The target is an acyl carrier protein from Actinomycetes.

Target sequence: MSPSEILTHLTAILVRVAEVDSAAVTADKSFVEDLDVDSLVLVEAVVVAEDEFGVRISDDDMEHISTVGELVGHIERASSSAAGETGPAEAAGVGAGSAGQA

Starting antibody Fv, numbered sequentially along each chain: VH: EVQLVESGGGLVQPGGSLRLSCAASGFDLSERGMNWVRQAPGKGLEWVSYIAPSRGVAYYADSVKGRFTISRDNAKNSLYLQMNSLRAEDTAVYYCARLRYFIPPEPNPDDFDYWGQGTLVTVSS VL: DIVMTQSPLSLPVTPGEPASISCRSSQSVGVNDDVNFLDWYLQKPGQSPQLLIYLASNRASGVPDRFSGSGSGTDFTLKISRVEAEDVGVYYCMQSLGRITFGQGTRLEIK

The predicted pose of the binder on its target:
Amino acid sequence: MSPSEILTHLTAILVRVAEVDSAAVTADKSFVEDLDVDSLVLVEAVVVAEDEFGVRISDDDMEHISTVGELVGHIERASSSAAGETGPAEAAGVGAGSAGQA
Amino acid sequence: EVQLVESGGGLVQPGGSLRLSCAASGFDLSERGMNWVRQAPGKGLEWVSYIAPSRGVAYYADSVKGRFTISRDNAKNSLYLQMNSLRAEDTAVYYCARLRYFIPPEPNPDDFDYWGQGTLVTVSS
Amino acid sequence: DIVMTQSPLSLPVTPGEPASISCRSSQSVGVNDDVNFLDWYLQKPGQSPQLLIYLASNRASGVPDRFSGSGSGTDFTLKISRVEAEDVGVYYCMQSLGRITFGQGTRLEIK
């Protein structure tokens, strides 16, 4: 997946889980400060993203991720790695863009 | 070939419970997000619940939250909907569905929508 | 929830003539002015729903090219260039940007 495709999919997850405005989601935005996503809701969104992208985003990873673009970059790098990779189609699941709900 | 077969529908009194099942074949259920969608007689489609792949985070429509529970059994490759505290407005045909995943710009043949045939739940005194 | 409103709700059509169905959302279902999380389904009499169009304009596998989708943001259209008898049924738009919601359905009938 390209960074643009990851951003599009991640935006849908954030709308579904955190009820953010899709128009507000850009790479430079902070989850907490700009998008007003509380920390518990962000954890839920990250778990959904892990499942749907087929990647792992550890608590240590999240300490270094505060913006949408940083999370997109992590997902891109994690999905490109051979280690621990699940298939992109399976990891992405049918529900990510069409069936995911908050 | 992907197939989804629902079962467990029937007649139940208000306040009662039912458990719907959806047997999946042709793919590993745990690797795909799964949905329940319902349709009241003569009415439109209404999304009910979703379960994510792998860890299985679950989501519900407000109308069923707290009363319905989606789950799956990976060993049986089956999806379930436990429906408690049933009401007359829950009367519907219930479909299990594997909805396509967003993969632009090209469709993947494995990303077809698949729906079961539906199972009828009637809640009536 | 994002409310999806279809028009018309009933659409009688003579075979061979075009048909057009509108779907409007209460808020944008588009992302980055590029991807619109809007799908069209057909439910033929006695059958489960089937996907026709995904992401506003892409035909699903096996869907005839007489079906086309267009639109963006809040305003979407499904067109059938020449209606055939097998096209009868109820058409639903669905958005998946937020929690899934469907339009009310448009019943297409041969008159």

All structures and binding outcomes here are computed predictions, not experimental measurements.

## Trial 1: light-chain F37->Y

Light-chain F37, in CDR-L1, rests against target T8 and A12. Here F37->Y keeps predicted binding steady, and the starting sequence remains the working design. The tyrosine retains T8 but trades A12 for target G97, while heavy-chain Y101 loses target G93 and V94. The added hydroxyl finds no hydrogen-bond partner on the target, which may explain the lack of gain.

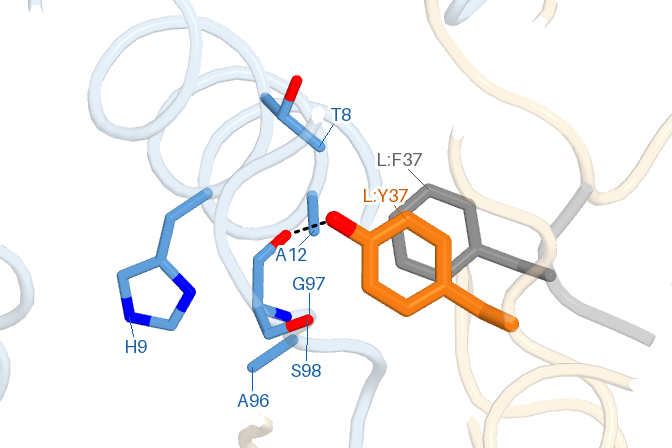
Light-chain F37->Y near target T8, H9, A12 and G97, with the old side chain gray, the new one orange and target residues blue. Throughout, dashed lines are the polar contacts of just the one model drawn; a bond that most other predictions lack is treated as absent in the text.

## Trial 2: light-chain G98->W

Light-chain G98, in CDR-L3, only grazes target V15, R16 and Q101. Predicted binding after G98->W is reduced, and the edit is dropped. The variant cannot be placed reliably on the target, so its contacts are unknown. The indole may be too large for this spot, or the loop may need glycine's backbone freedom.

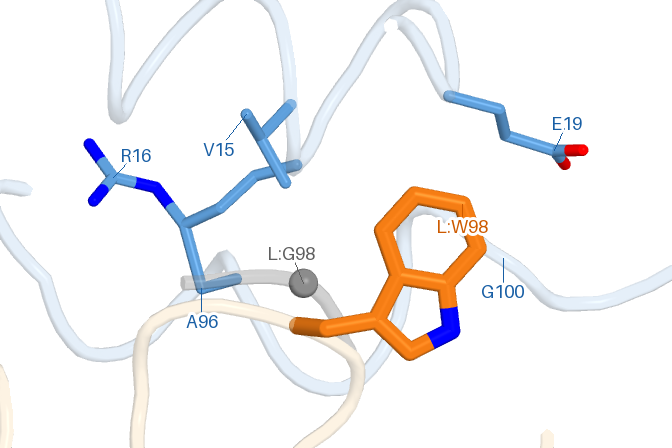
Light-chain G98->W near target V15, R16 and E19.

## Trial 3: heavy-chain Y101->P and P109->D

Both edits fall in CDR-H3. Y101 lies against target A92, G93 and V94, in the alanine- and glycine-rich tail, while P109 has no consistent target contact. The double variant is predicted to be a stronger binder and becomes the working design.

Neither new residue engages the target consistently, but the binder moves and heavy-chain F102 gains target A12, I13 and R16. Trading a probably flexible tail for a helical surface may be the benefit, though neither edit can be credited alone.

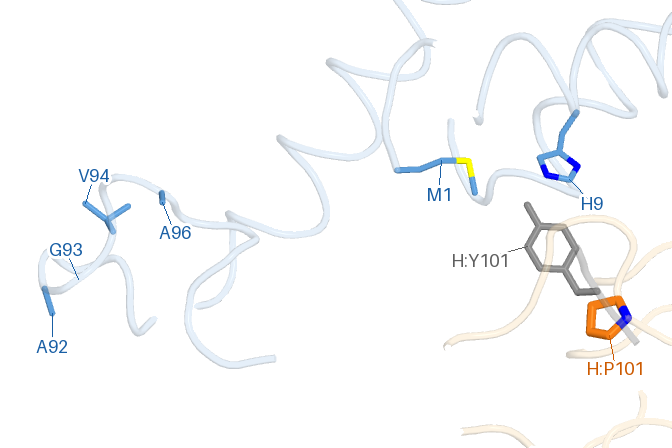
Heavy-chain Y101->P near target H9, A92, G93 and V94.

## Trial 4: heavy-chain P53->S

Heavy-chain P53, in CDR-H2, makes only marginal contact with target D51 and E52. Here P53->S raises predicted binding and is carried forward. The binder adopts a different orientation, with S53 hydrogen-bonding to D51 through both backbone and side chain. Serine offers a hydroxyl and a backbone NH, both absent from proline, and these donors likely suit the acidic partner.

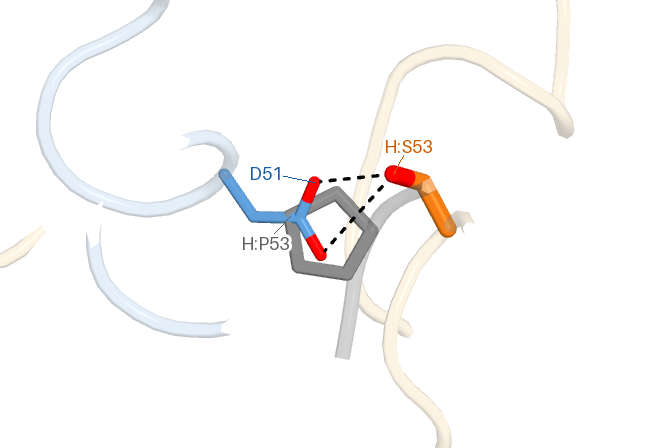
Heavy-chain P53->S beside target D51, with the old binder laid onto the new pose.

## Trial 5: heavy-chain R55->H and light-chain V35->L

Heavy-chain R55, in CDR-H2, lies along target V43 and V47 and forms a salt bridge with target D59. Light-chain V35, in CDR-L1, touches target T8. Predicted binding after these edits is sharply reduced, and both are discarded.

L35 still meets T8, but H55 keeps only V47. Heavy-chain I103 gains target E52, yet heavy-chain Y59 loses its hydrogen bond to target E44, heavy-chain F102 loses target H9, and light-chain F37 loses T8. Histidine, shorter than arginine and mostly neutral, is a plausible cause, although the leucine may contribute.

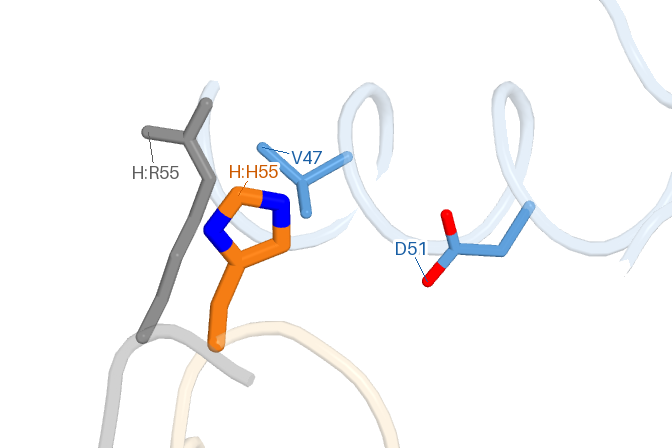
Heavy-chain R55->H near target V47 and D51, with the old binder laid onto the new pose.

## Trial 6: heavy-chain E31->D and I103->P

E31, in CDR-H1, brushes target D51, and I103, in CDR-H3, sits against target M1 and F53. This variant is predicted to bind about as well as the working design and is not kept. D31 forms a salt bridge with target R56, and P103 preserves both contacts of the isoleucine. The bridge may be worth little if exposed to water, or the edits may offset each other.

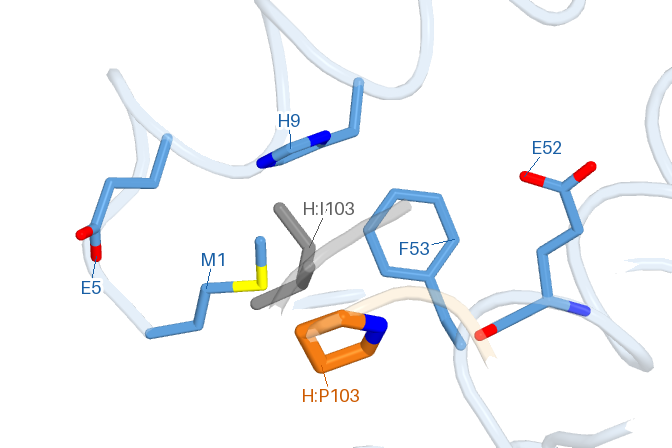
Heavy-chain I103->P near target M1, E52 and F53.

## Trial 7: light-chain L97->W

Light-chain L97, in CDR-L3, covers target A12 and V15. Here L97->W lowers predicted binding, so leucine stays. Tryptophan keeps both partners and adds target T11 and S22, but the binder shifts. The longer reach brings no advantage, perhaps because leucine fits this small nonpolar patch better than a broad, rigid ring.

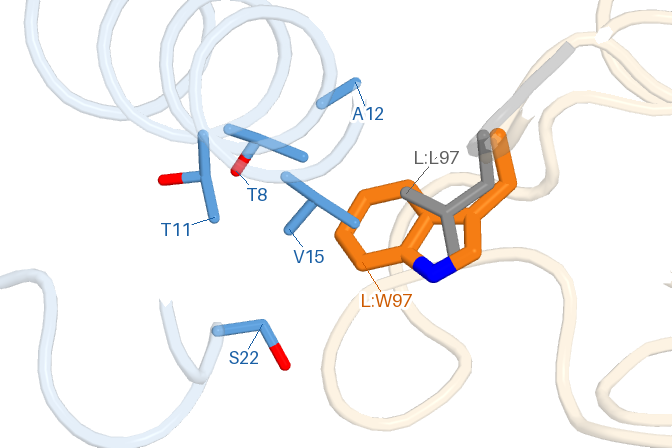
Light-chain L97->W near target T11, A12, V15 and S22.

## Trial 8: heavy-chain A52->Y

Heavy-chain A52, in CDR-H2, lightly touches target V47 and D51. Predicted binding after A52->Y is reduced, and the edit is dropped.

The tyrosine presses against target V48 and D51, and the interface rearranges. Heavy-chain R55 switches its salt bridge from target D59 to E50, and heavy-chain I103 gains target E52. Heavy-chain F102 loses target H9, and light-chain F37 loses target T8. The large ring probably levers the binder away from the target's first helix.

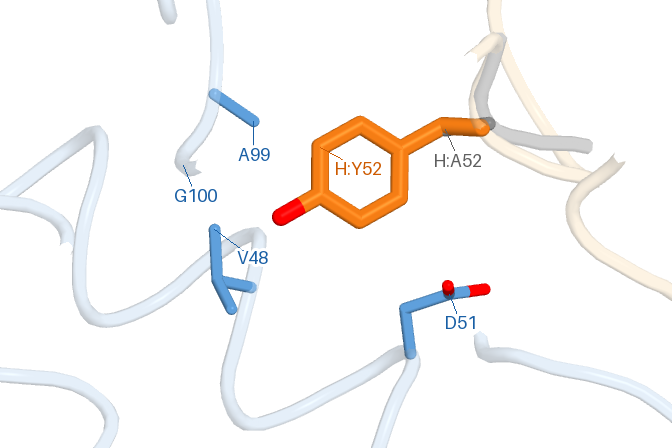
Heavy-chain A52->Y near target V48 and D51, with the old binder laid onto the new pose.

## Trial 9: heavy-chain G33->T

Heavy-chain G33, in CDR-H1, is in slight contact with target D51. As a variant of the working design, G33->T is predicted to be a much weaker binder and is discarded.

Threonine only skims D51 and E52. As the binder moves, light-chain R99 gains a salt bridge with target E19, but heavy-chain Y59 loses its hydrogen bond to target E44. These changes hardly account for so large a drop; close approach or loop shape may depend on glycine.

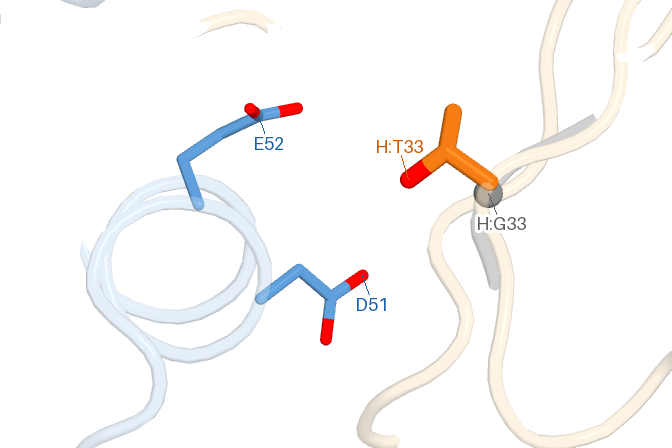
Heavy-chain G33->T near target D51 and E52, with the old binder laid onto the new pose.

## Trial 10: heavy-chain G33->Y and I103->F

G33 lies at the edge of target D51, and I103 contacts target M1 and F53. Here the pair lowers predicted binding, and neither edit is kept.

Y33 leans on target E52 and hydrogen-bonds to it, and F103 adds target H9 to the existing contacts, but the binder takes a different orientation. The result fits a preference for glycine at position 33, though the phenylalanine's share cannot be separated.

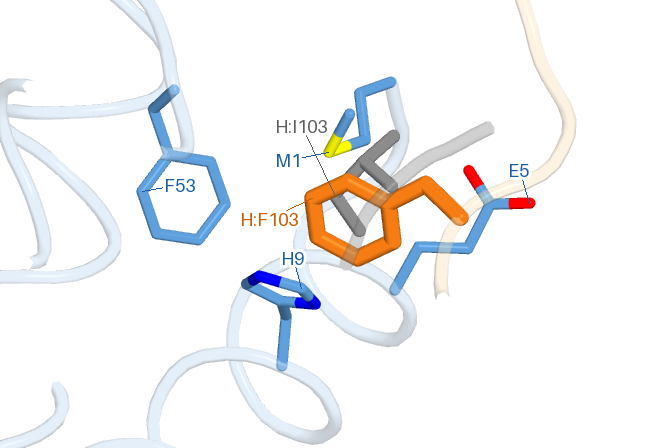
Heavy-chain I103->F near target M1, H9 and F53.

## Trial 11: heavy-chain P101->Y and F102->Q

In CDR-H3, P101 grazes target E52. F102 nestles against target H9, I13 and E52, and its backbone hydrogen-bonds to E52. Predicted binding after these edits is essentially unchanged, so the working design stands.

Y101 spreads over target D51, E52, F53 and G54, and heavy-chain S53 gains a hydrogen bond to target R56. Q102 holds E52, including a bond between the backbones, but gives up H9 and I13. The tyrosine's gains may balance the lost aromatic packing.

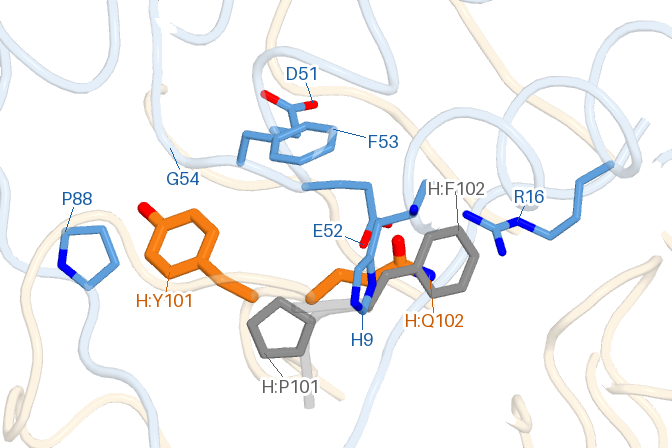
Heavy-chain P101->Y and F102->Q near target H9, D51, E52, F53 and G54.

## Trial 12: heavy-chain I103->V

Heavy-chain I103 rests on target M1 and F53. As a variant of the working design, I103->V is predicted to be a stronger binder and is adopted.

Valine keeps both contacts and adds a hydrogen bond between its backbone and that of target E52. Heavy-chain W47 and Y59 also reach target Q101, and Y59 meets target A102. The smaller side chain may let the backbones approach more closely. Neither the proline nor the phenylalanine variant forms this bond.

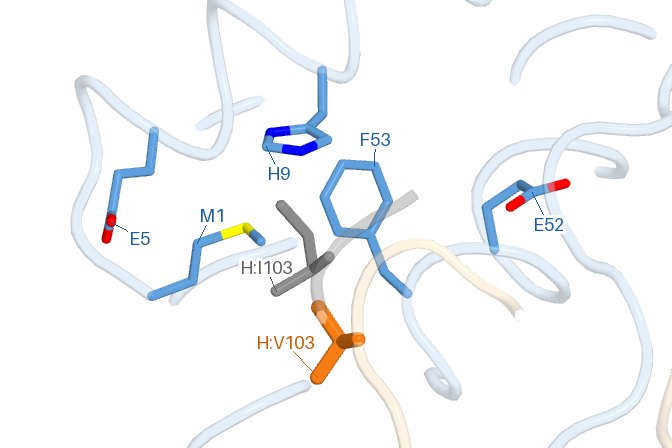
Heavy-chain I103->V near target M1, E52 and F53.

## Trial 13: light-chain L55->F

Light-chain L55, in CDR-L2, only just reaches target H9. Here L55->F keeps predicted binding steady and is not retained. The ring makes fuller contact with H9, the hydrogen bond to target T8 passes from light-chain N32 to D34, and light-chain I100 loses target S98. These exchanges appear to cancel out.

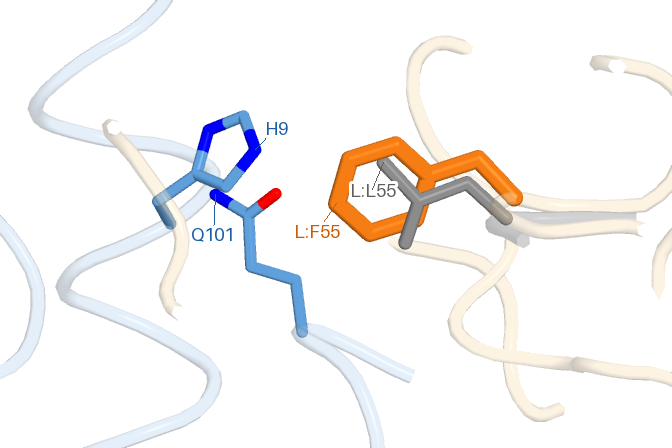
Light-chain L55->F near target H9 and Q101.

## Trial 14: heavy-chain S54->R

Heavy-chain S54, in CDR-H2, has glancing contact with target V47 and E50. Predicted binding after S54->R is improved, and the variant becomes the working design.

R54 forms a salt bridge with E50, and heavy-chain S53 gains a hydrogen bond to target R56. These gains apparently outweigh both the nearness of R54 to the like charge of R56 and the loss of contacts from light-chain G98 and R99 to target Q101.

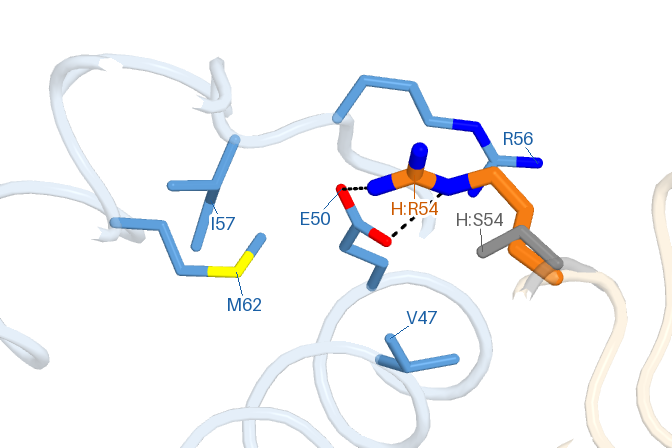
Heavy-chain S54->R near target V47, E50 and R56.

## Trial 15: light-chain F37->Y

In the current working design, light-chain F37 contacts target H9 and A12. F37->Y is predicted to give an equally effective binder, so phenylalanine stays. Tyrosine keeps both contacts and hydrogen-bonds to H9 and the backbone of target T8, while heavy-chain F102 loses target F53. That loss, or the cost of stripping water from the hydroxyl, may offset the new bonds.

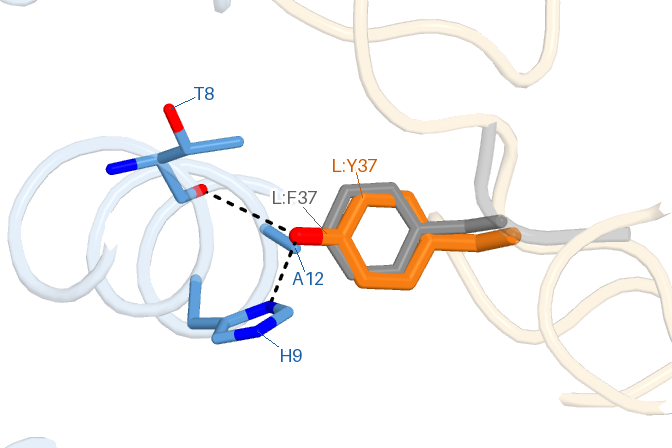
Light-chain F37->Y near target T8, H9 and A12.

## Trial 16: heavy-chain G56->D

Heavy-chain G56, in CDR-H2, has no lasting contact with the target. Here G56->D keeps predicted binding steady and is not carried forward. The binder shifts, but the aspartate also finds no partner, which probably explains the neutral result.

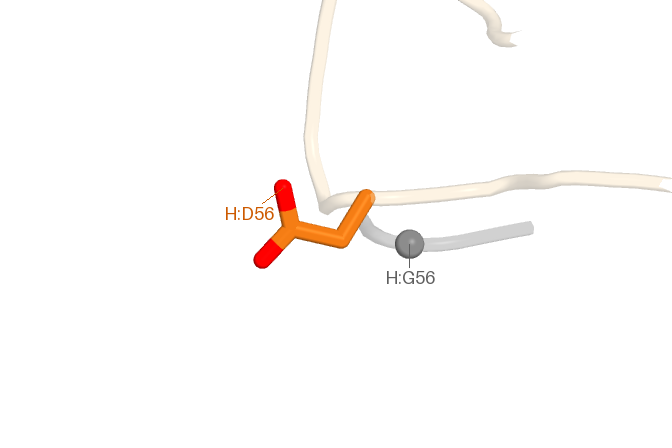
Heavy-chain G56->D, with no target residue close enough to be drawn.

## Final design and target preferences

The best design, from trial 14, carries heavy-chain P53->S, S54->R, Y101->P, I103->V and P109->D. It is predicted to bind far better than the start, and its interface is modelled with confidence.

Final sequence: VH: EVQLVESGGGLVQPGGSLRLSCAASGFDLSERGMNWVRQAPGKGLEWVSYIASRRGVAYYADSVKGRFTISRDNAKNSLYLQMNSLRAEDTAVYYCARLRPFVPPEPNDDDFDYWGQGTLVTVSS VL: DIVMTQSPLSLPVTPGEPASISCRSSQSVGVNDDVNFLDWYLQKPGQSPQLLIYLASNRASGVPDRFSGSGSGTDFTLKISRVEAEDVGVYYCMQSLGRITFGQGTRLEIK

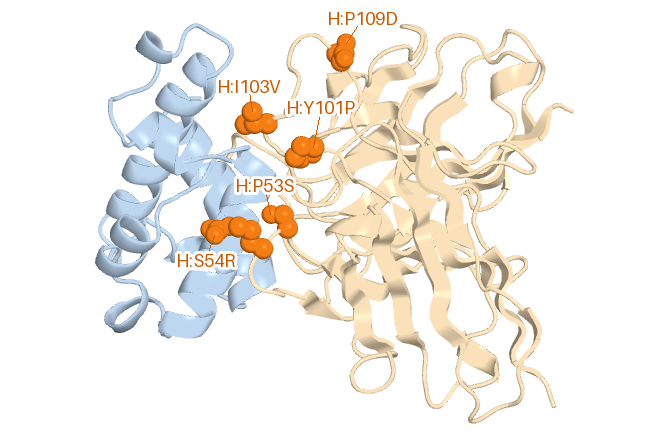
The final complex, with the target pale blue, the binder pale orange and side chains that differ from the start as orange spheres.

The predictions favor donors and positive charge in CDR-H2, facing the target's acidic residues. Heavy-chain S53 bonds to target D51 and R56, R54 pairs with target E50, and R55 reaches target D59 while lying across V43, V47 and M62. Heavy-chain V57 and Y59 add contacts around target E44.

In CDR-H3, they favor a compact nonpolar residue at heavy-chain 103, beside target F53, with the backbones of positions 102 and 103 bonded to target E52. Heavy-chain F102 supplies a ring against target H9 and I13, though glutamine is tolerated alongside Y101. Along the target's first helix, light-chain V31, V35, F37 and L97 provide nonpolar cover from T8 to V15, supported by hydrogen bonds from light-chain N32 to target T8 and light-chain S96 to target R16.

The predictions disfavor enlarging heavy-chain G33 or A52 and placing tryptophan at light-chain 97 or 98. Replacing heavy-chain R55 also looks risky, although it is tested only in a pair. Added contacts often bring no predicted gain when established ones are lost or the binder is displaced.